# Designing a minibinder against a DUF1344 domain-containing protein

The target was a DUF1344 domain-containing protein from Hyphomicrobiales.

Target sequence: MKKILATTVASLAFIGMAYAATVEGVVQSVDPATRTVTLQDGKSFVAPEGTSLDSLAAGAKVRLTVDDTTGAVTAIDKAS

Starting binder sequence: SEEAAVRATISKLESVQRENTRVLDDLRARGDDNANIIRNLLDRNRSIASKLRVFRAALEALRRASS

All structures and effects on binding described here were computed, and none was measured in an experiment.

## Trial 1: Glu2Arg + Val16Leu

Glu2Arg + Val16Leu, both in the binder's first helix, gave a predicted loss relative to the starting design. One mutation reversed a charge near the N-terminus, and the other lengthened a hydrophobic side chain. Neither the start nor the variant could be placed reliably on the target, so contacts offered no explanation, and the two mutations could not be judged separately. The start remained the best design so far.

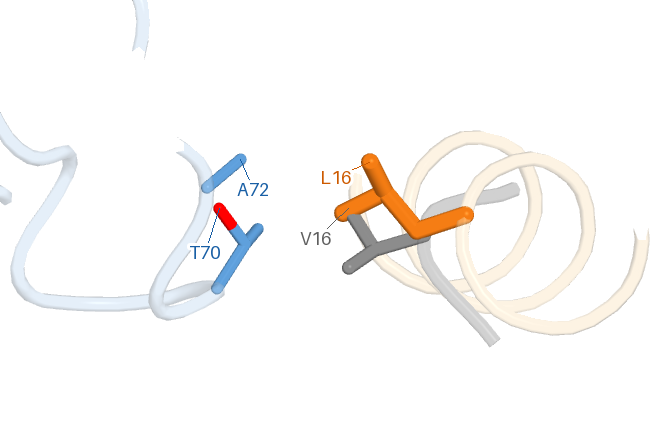
Val16Leu near target Thr70 and Ala72, with the old side chain in gray, the new one in orange and the target's residues in blue. In every panel, a dashed line is a polar contact in that particular model; the description keeps to bonds found in a majority of the models.

## Trial 2: Leu24Ile

Leu24Ile left predicted binding essentially unchanged. This first-helix mutation preserved size and hydrophobicity while moving the side chain's branch point closer to the backbone. The leucine's contacts were unknown because the start's placement was uncertain, and the isoleucine had no consistent partner on the target. The mutation was not kept.

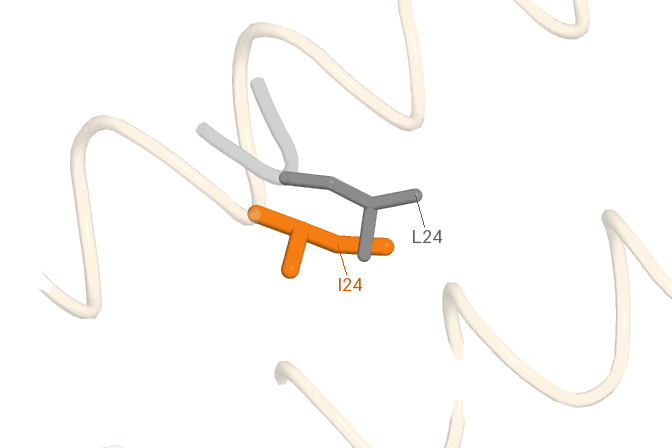
Leu24Ile, with no target residue near enough to be drawn.

## Trial 3: Asn40Gln

Asn40Gln, in the binder's second helix, produced a large predicted gain. Whereas the start had no dependable binding geometry, the variant's Gln40 formed hydrogen bonds to the backbone of target Gly42 and Ser44 and rested against target Lys43 and Ser44.

Glutamine carries the same amide as asparagine on a chain one methylene longer. These target residues lie in a strand, and an amide can both donate and accept hydrogen bonds, which suits exposed strand backbone. The extra reach probably let it meet those groups and anchor the helix. This variant became the best design so far.

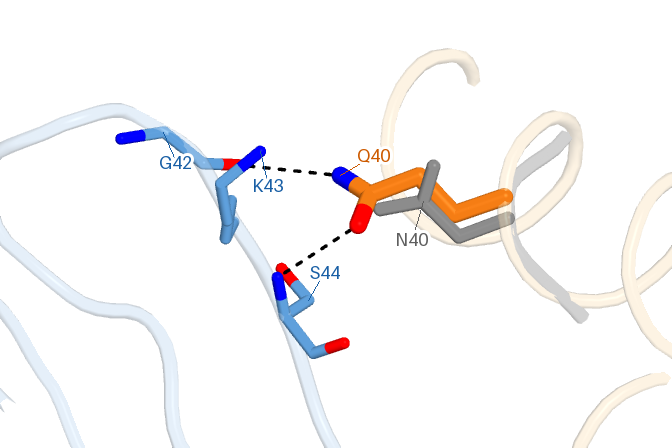
Asn40Gln beside target Gly42, Lys43 and Ser44.

## Trial 4: Lys12Arg + Glu19Arg

A further predicted gain came from Lys12Arg + Glu19Arg, both in the first helix. Binder Lys12 had formed a salt bridge with target Asp67 and touched target Thr70. Arg12 kept the bridge and lay against target Ala18 instead. Binder Glu19 had paired with target Arg35, whereas Arg19 gave up that salt bridge and leaned on target Val46.

Elsewhere, binder Thr9 gained a hydrogen bond to the backbone of target Gly16, which binder Phe55 also now touched. Binder Arg22 no longer sat near the like charge of target Arg35, and binder Lys51 lost its contact with target Thr69.

Arginine offers both a broad charged group for a carboxylate and a long stem for nonpolar contact. Either feature, or the relief of repulsion, may have helped, but neither mutation was tested alone. Both were carried forward.

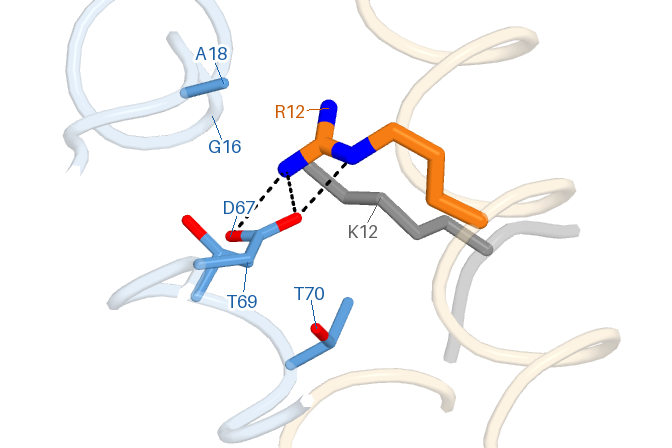
Lys12Arg with target Gly16, Ala18, Asp67, Thr69 and Thr70.

## Trial 5: Arg44His

Arg44His, in the second helix, brought a predicted gain. The binder's Arg44 had hydrogen-bonded to the backbone of the target's Ser44 and lain against target Phe45. His44 turned to a target loop, bonding to the backbone of Thr70 and nestling against Gly71. Binder Phe55 gained contact with target Thr69 and lost it with target Leu12, while binder Arg12 left target Ala18.

Glycine has no side chain to shield the backbone, so a compact, flat ring with hydrogen-bonding nitrogens can approach closely. That fit plausibly explained the gain. His44 joined Gln40, Arg12 and Arg19 in the best design so far.

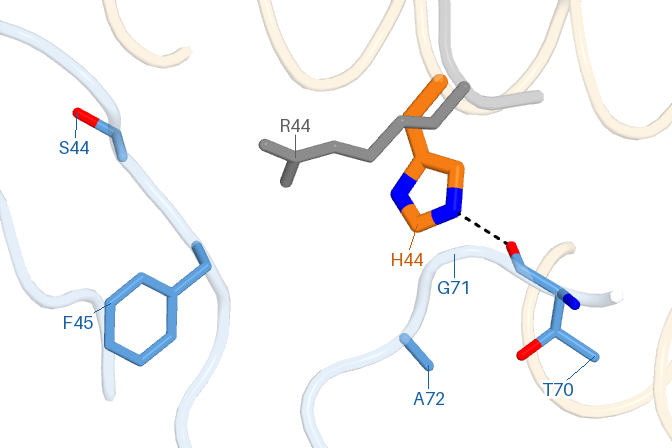
Arg44His among target Ser44, Phe45, Thr70, Gly71 and Ala72.

## Trial 6: Leu27Asn

Leu27Asn caused a large predicted loss. Both the old and new side chains at this first-helix position touched Thr34 in a target loop, but binder Ile37 lost its contact with target Ser44. Leucine can cover a threonine's methyl group with nonpolar surface, whereas asparagine brings an amide that needs hydrogen-bond partners and is less favorable in a helix. Either difference may have unsettled this end of the interface. Leu27 was retained.

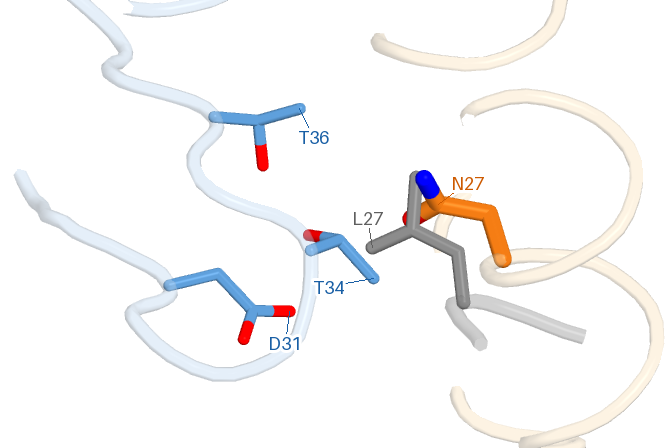
Leu27Asn near target Asp31, Thr34 and Thr36.

## Trial 7: Ile37Val

Predicted binding held steady with Ile37Val. In the second helix, Ile37 had rested on target Ser44, and the smaller valine touched both Ser44 and target Thr36. Both side chains are nonpolar and beta-branched, and either apparently fitted this patch of short strand residues. The added contact brought no clear benefit, so Ile37 stayed.

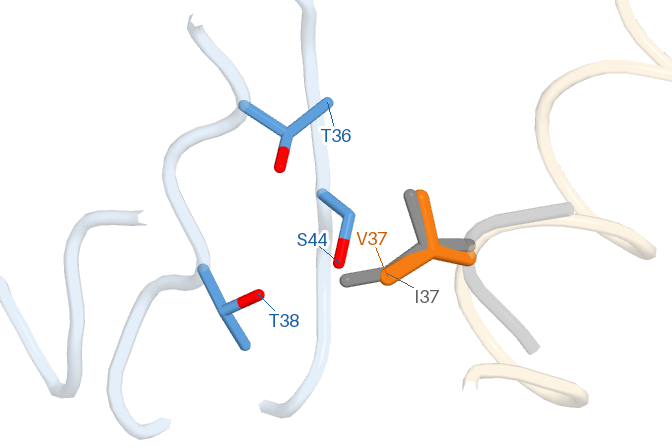
Ile37Val facing target Thr36, Thr38 and Ser44.

## Trial 8: Ser66Ala

Ser66Ala made no appreciable difference to predicted binding. The position lay at the far end of the second helix, where neither residue made lasting contact with the target. Alanine generally favors helices more than serine does, but no advantage showed so near the terminus. The mutation was not adopted.

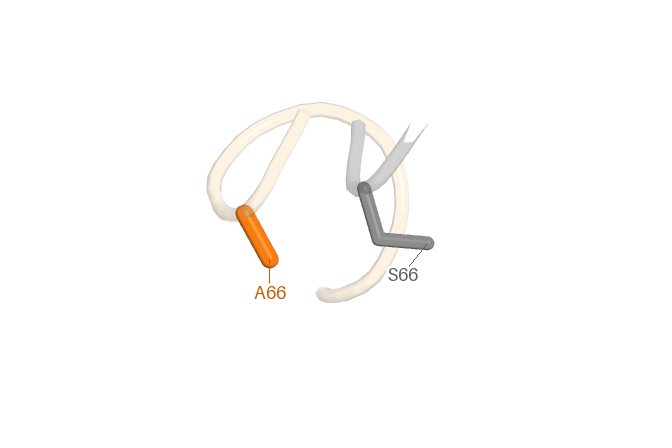
Ser66Ala, with no target residue close enough to appear.

## Trial 9: Gln40Asn

Restoring the original residue with Gln40Asn led to a large predicted loss. Binder Asn40 still made a hydrogen bond to target Ser44, but it lacked glutamine's bond to the Gly42 backbone and its close fit against Lys43 and Ser44. Binder Ile37 also lost target Ser44, although binder Arg12 regained target Ala18.

This agreed with trial 3, now in a binder carrying other favorable changes. The amide alone appeared insufficient without the length to position it along the strand. Gln40 was kept.

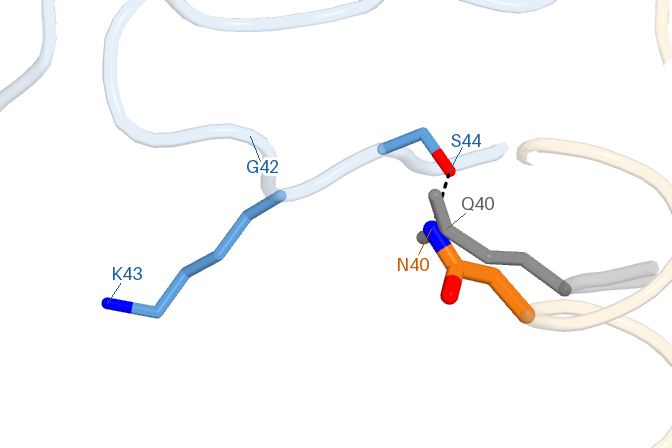
Gln40Asn alongside target Gly42, Lys43 and Ser44.

## Trial 10: Phe55His

Phe55His was about neutral for predicted binding. Phe55, in the second helix, had lain against target Thr69, while the smaller, more polar histidine found no stable contact. Since the contact disappeared at no evident cost, it probably contributed little. The best design so far kept Phe55.

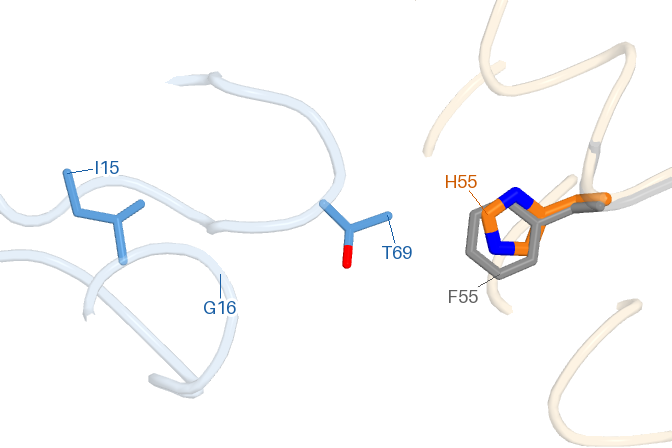
Phe55His near target Ile15, Gly16 and Thr69.

## Trial 11: Ala5Leu + Ile37Phe

A large predicted loss followed Ala5Leu + Ile37Phe. In the first helix, Ala5 had made no regular target contact, and Leu5 only grazed target Ala13, Gly16 and Met17. In the second, Phe37 kept isoleucine's contact with target Ser44 and added target Thr36. Binder Glu2 also came to touch target Ala13.

However, binder Gln40 lost its hydrogen bond to the target Gly42 backbone and its snug contact with Ser44. Binder Leu27 left target Thr34, and binder Asp32 came near the like charge of target Asp31. A bulky ring one turn from Gln40 may have wedged the helix away from the strand, though a role for Leu5 could not be excluded. Both mutations were discarded.

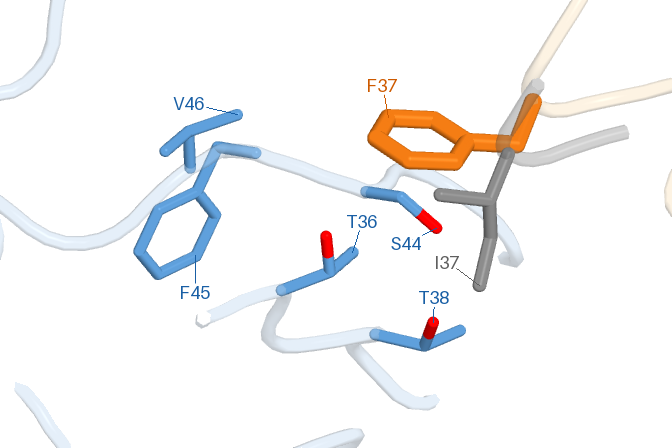
Ile37Phe with target Thr36, Thr38, Ser44, Phe45 and Val46.

## Trial 12: Val6Met

Val6Met had little effect on predicted binding. Neither valine nor the longer, more flexible methionine engaged the target consistently from this early position in the first helix. The extra hydrophobic surface apparently found nothing useful to cover, and Val6 remained.

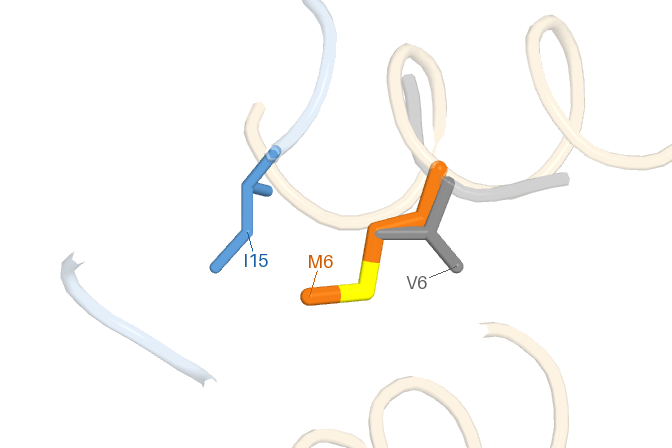
Val6Met near target Ile15.

## Trial 13: Leu13Gln

Leu13Gln resulted in a large predicted loss. From the first helix, Leu13 had sat against Thr69 and Thr70 of the target loop. With glutamine, the binder could no longer be positioned with confidence, so no new contacts could be assigned.

Threonines are polar, but their methyl groups offer a nonpolar surface that leucine can cover. An amide probably suited that surface poorly, and it may also have weakened the packing between the binder's helices. Leu13 was preserved.

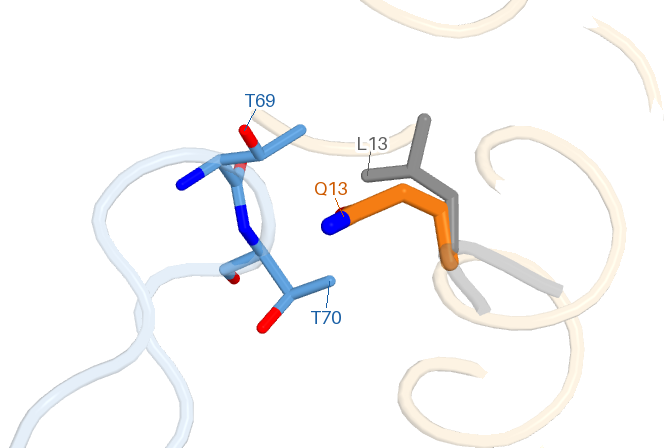
Leu13Gln beside target Thr69 and Thr70, with the variant superimposed on the earlier design's pose.

## Trial 14: Val23Ile + Arg30Lys

Val23Ile + Arg30Lys, both in the first helix, incurred a large predicted loss despite being chemically conservative. Binder Val23 had touched target Val46, and Ile23 reached target Thr34 as well. Binder Arg30 had formed a salt bridge with target Asp31, whereas Lys30 merely brushed target Ala33. Crowding by the larger isoleucine and loss of the bridge were both possible causes, which this trial could not separate. Neither mutation was kept.

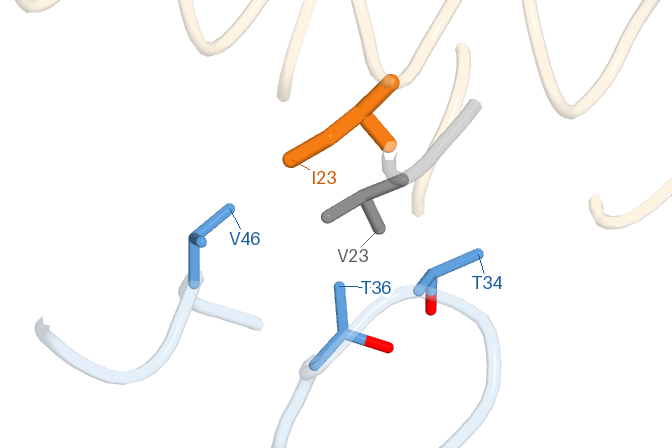
Val23Ile among target Thr34, Thr36 and Val46.

## Trial 15: Asp26Ser + Arg30Ala

Asp26Ser + Arg30Ala yielded no clear predicted gain or loss. At binder position 26 in the first helix, aspartate and serine each only skimmed target Thr34. One turn along, Ala30 gave up arginine's salt bridge with target Asp31 and made no persistent contact.

The bridge therefore looked dispensable, as exposed salt bridges often are, unless Ser26 compensated for its removal. That shifted suspicion in trial 14 toward Ile23 without isolating it. The best design so far was unchanged.

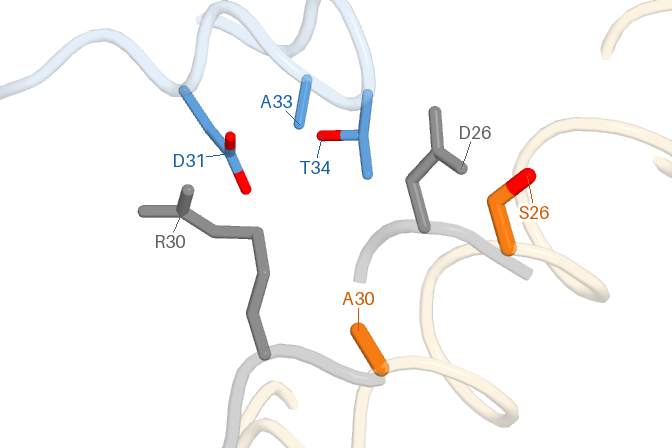
Arg30Ala and Asp26Ser near target Asp31, Ala33 and Thr34.

## Trial 16: Phe55Tyr

With Phe55Tyr, predicted binding stayed about level. Tyrosine preserved the ring's contact with target Thr69, and its hydroxyl added no hydrogen bond to the target. Together with the histidine result, this suggested a tolerant position at the margin of the interface. Phe55 was left in place.

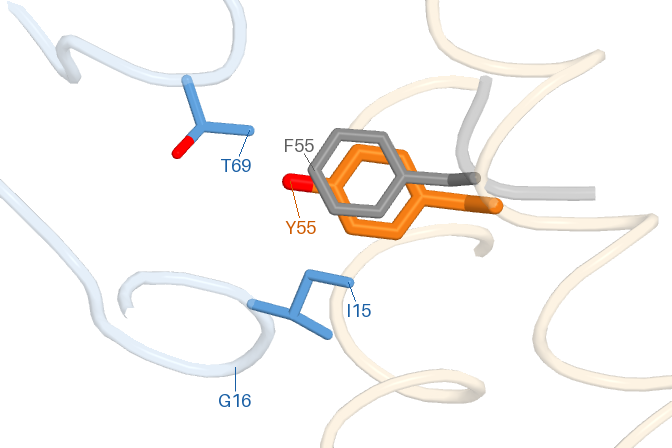
Phe55Tyr beside target Ile15, Gly16 and Thr69.

## Trial 17: His44Ile

His44Ile gave a large predicted loss. Binder His44 had bonded to the backbone of target Thr70 and fitted against Gly71, whereas isoleucine made only glancing contact with Thr70. Binder Arg12 regained target Ala18, which did not make up the deficit.

Isoleucine's side chain cannot form hydrogen bonds, and its branched shape probably matched the loop less well than a flat ring. Arginine could form them but had engaged the strand instead, so both chemistry and geometry seemed to matter. His44 was retained.

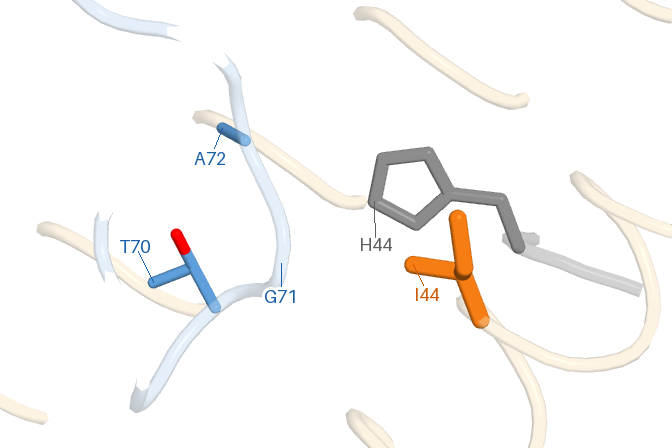
His44Ile next to target Thr70, Gly71 and Ala72.

## The final design

The best design overall was the one reached in trial 5, carrying Lys12Arg + Glu19Arg + Asn40Gln + Arg44His. It showed a large predicted gain over the start, and its interface was modelled with confidence.

Final binder sequence: SEEAAVRATISRLESVQRRNTRVLDDLRARGDDNANIIRQLLDHNRSIASKLRVFRAALEALRRASS

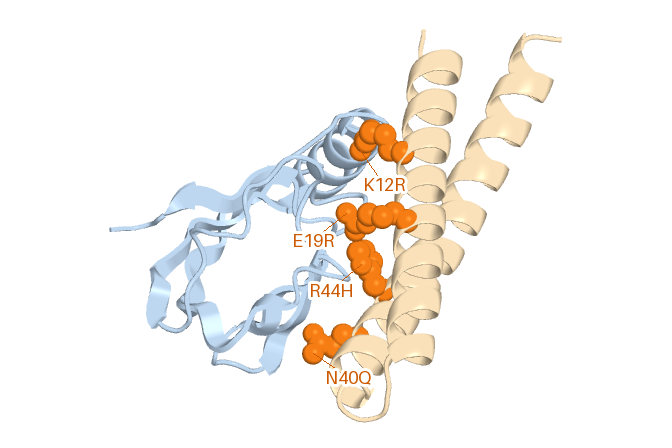
The final complex, with the target in pale blue, the binder in pale orange and the side chains that differ from the start as orange spheres.

## What this target wants from a binder

The predictions favored polar side chains shaped to meet the target's backbone. Binder Gln40 supplied an amide with enough reach for the strand at Gly42 to Ser44, and binder His44 supplied a compact hydrogen-bonding ring for the loop at Thr70 and Gly71.

Around these, the predictions favored moderately sized nonpolar side chains: binder Leu13 against target Thr69 and Thr70, Leu27 against Thr34, and isoleucine or valine at binder position 37 against Ser44. Binder Arg12, paired with target Asp67, and Arg19, resting on target Val46, were favored as a pair.

The modelled interface also included binder Val16 against target Thr70 and Ala72, Val23 against Val46, and Lys51 against Thr69 with a hydrogen bond to its backbone, although none was tested alone. The contacts of binder Arg30 and Phe55 appeared less important, and the substitutions at binder positions 6, 24 and 66 changed little.

The predictions argued against shortening Gln40, replacing His44 with an aliphatic residue, or putting amides in place of Leu13 or Leu27. Added bulk at binder positions 23 and 37 also warranted caution, though that evidence came only from paired mutations.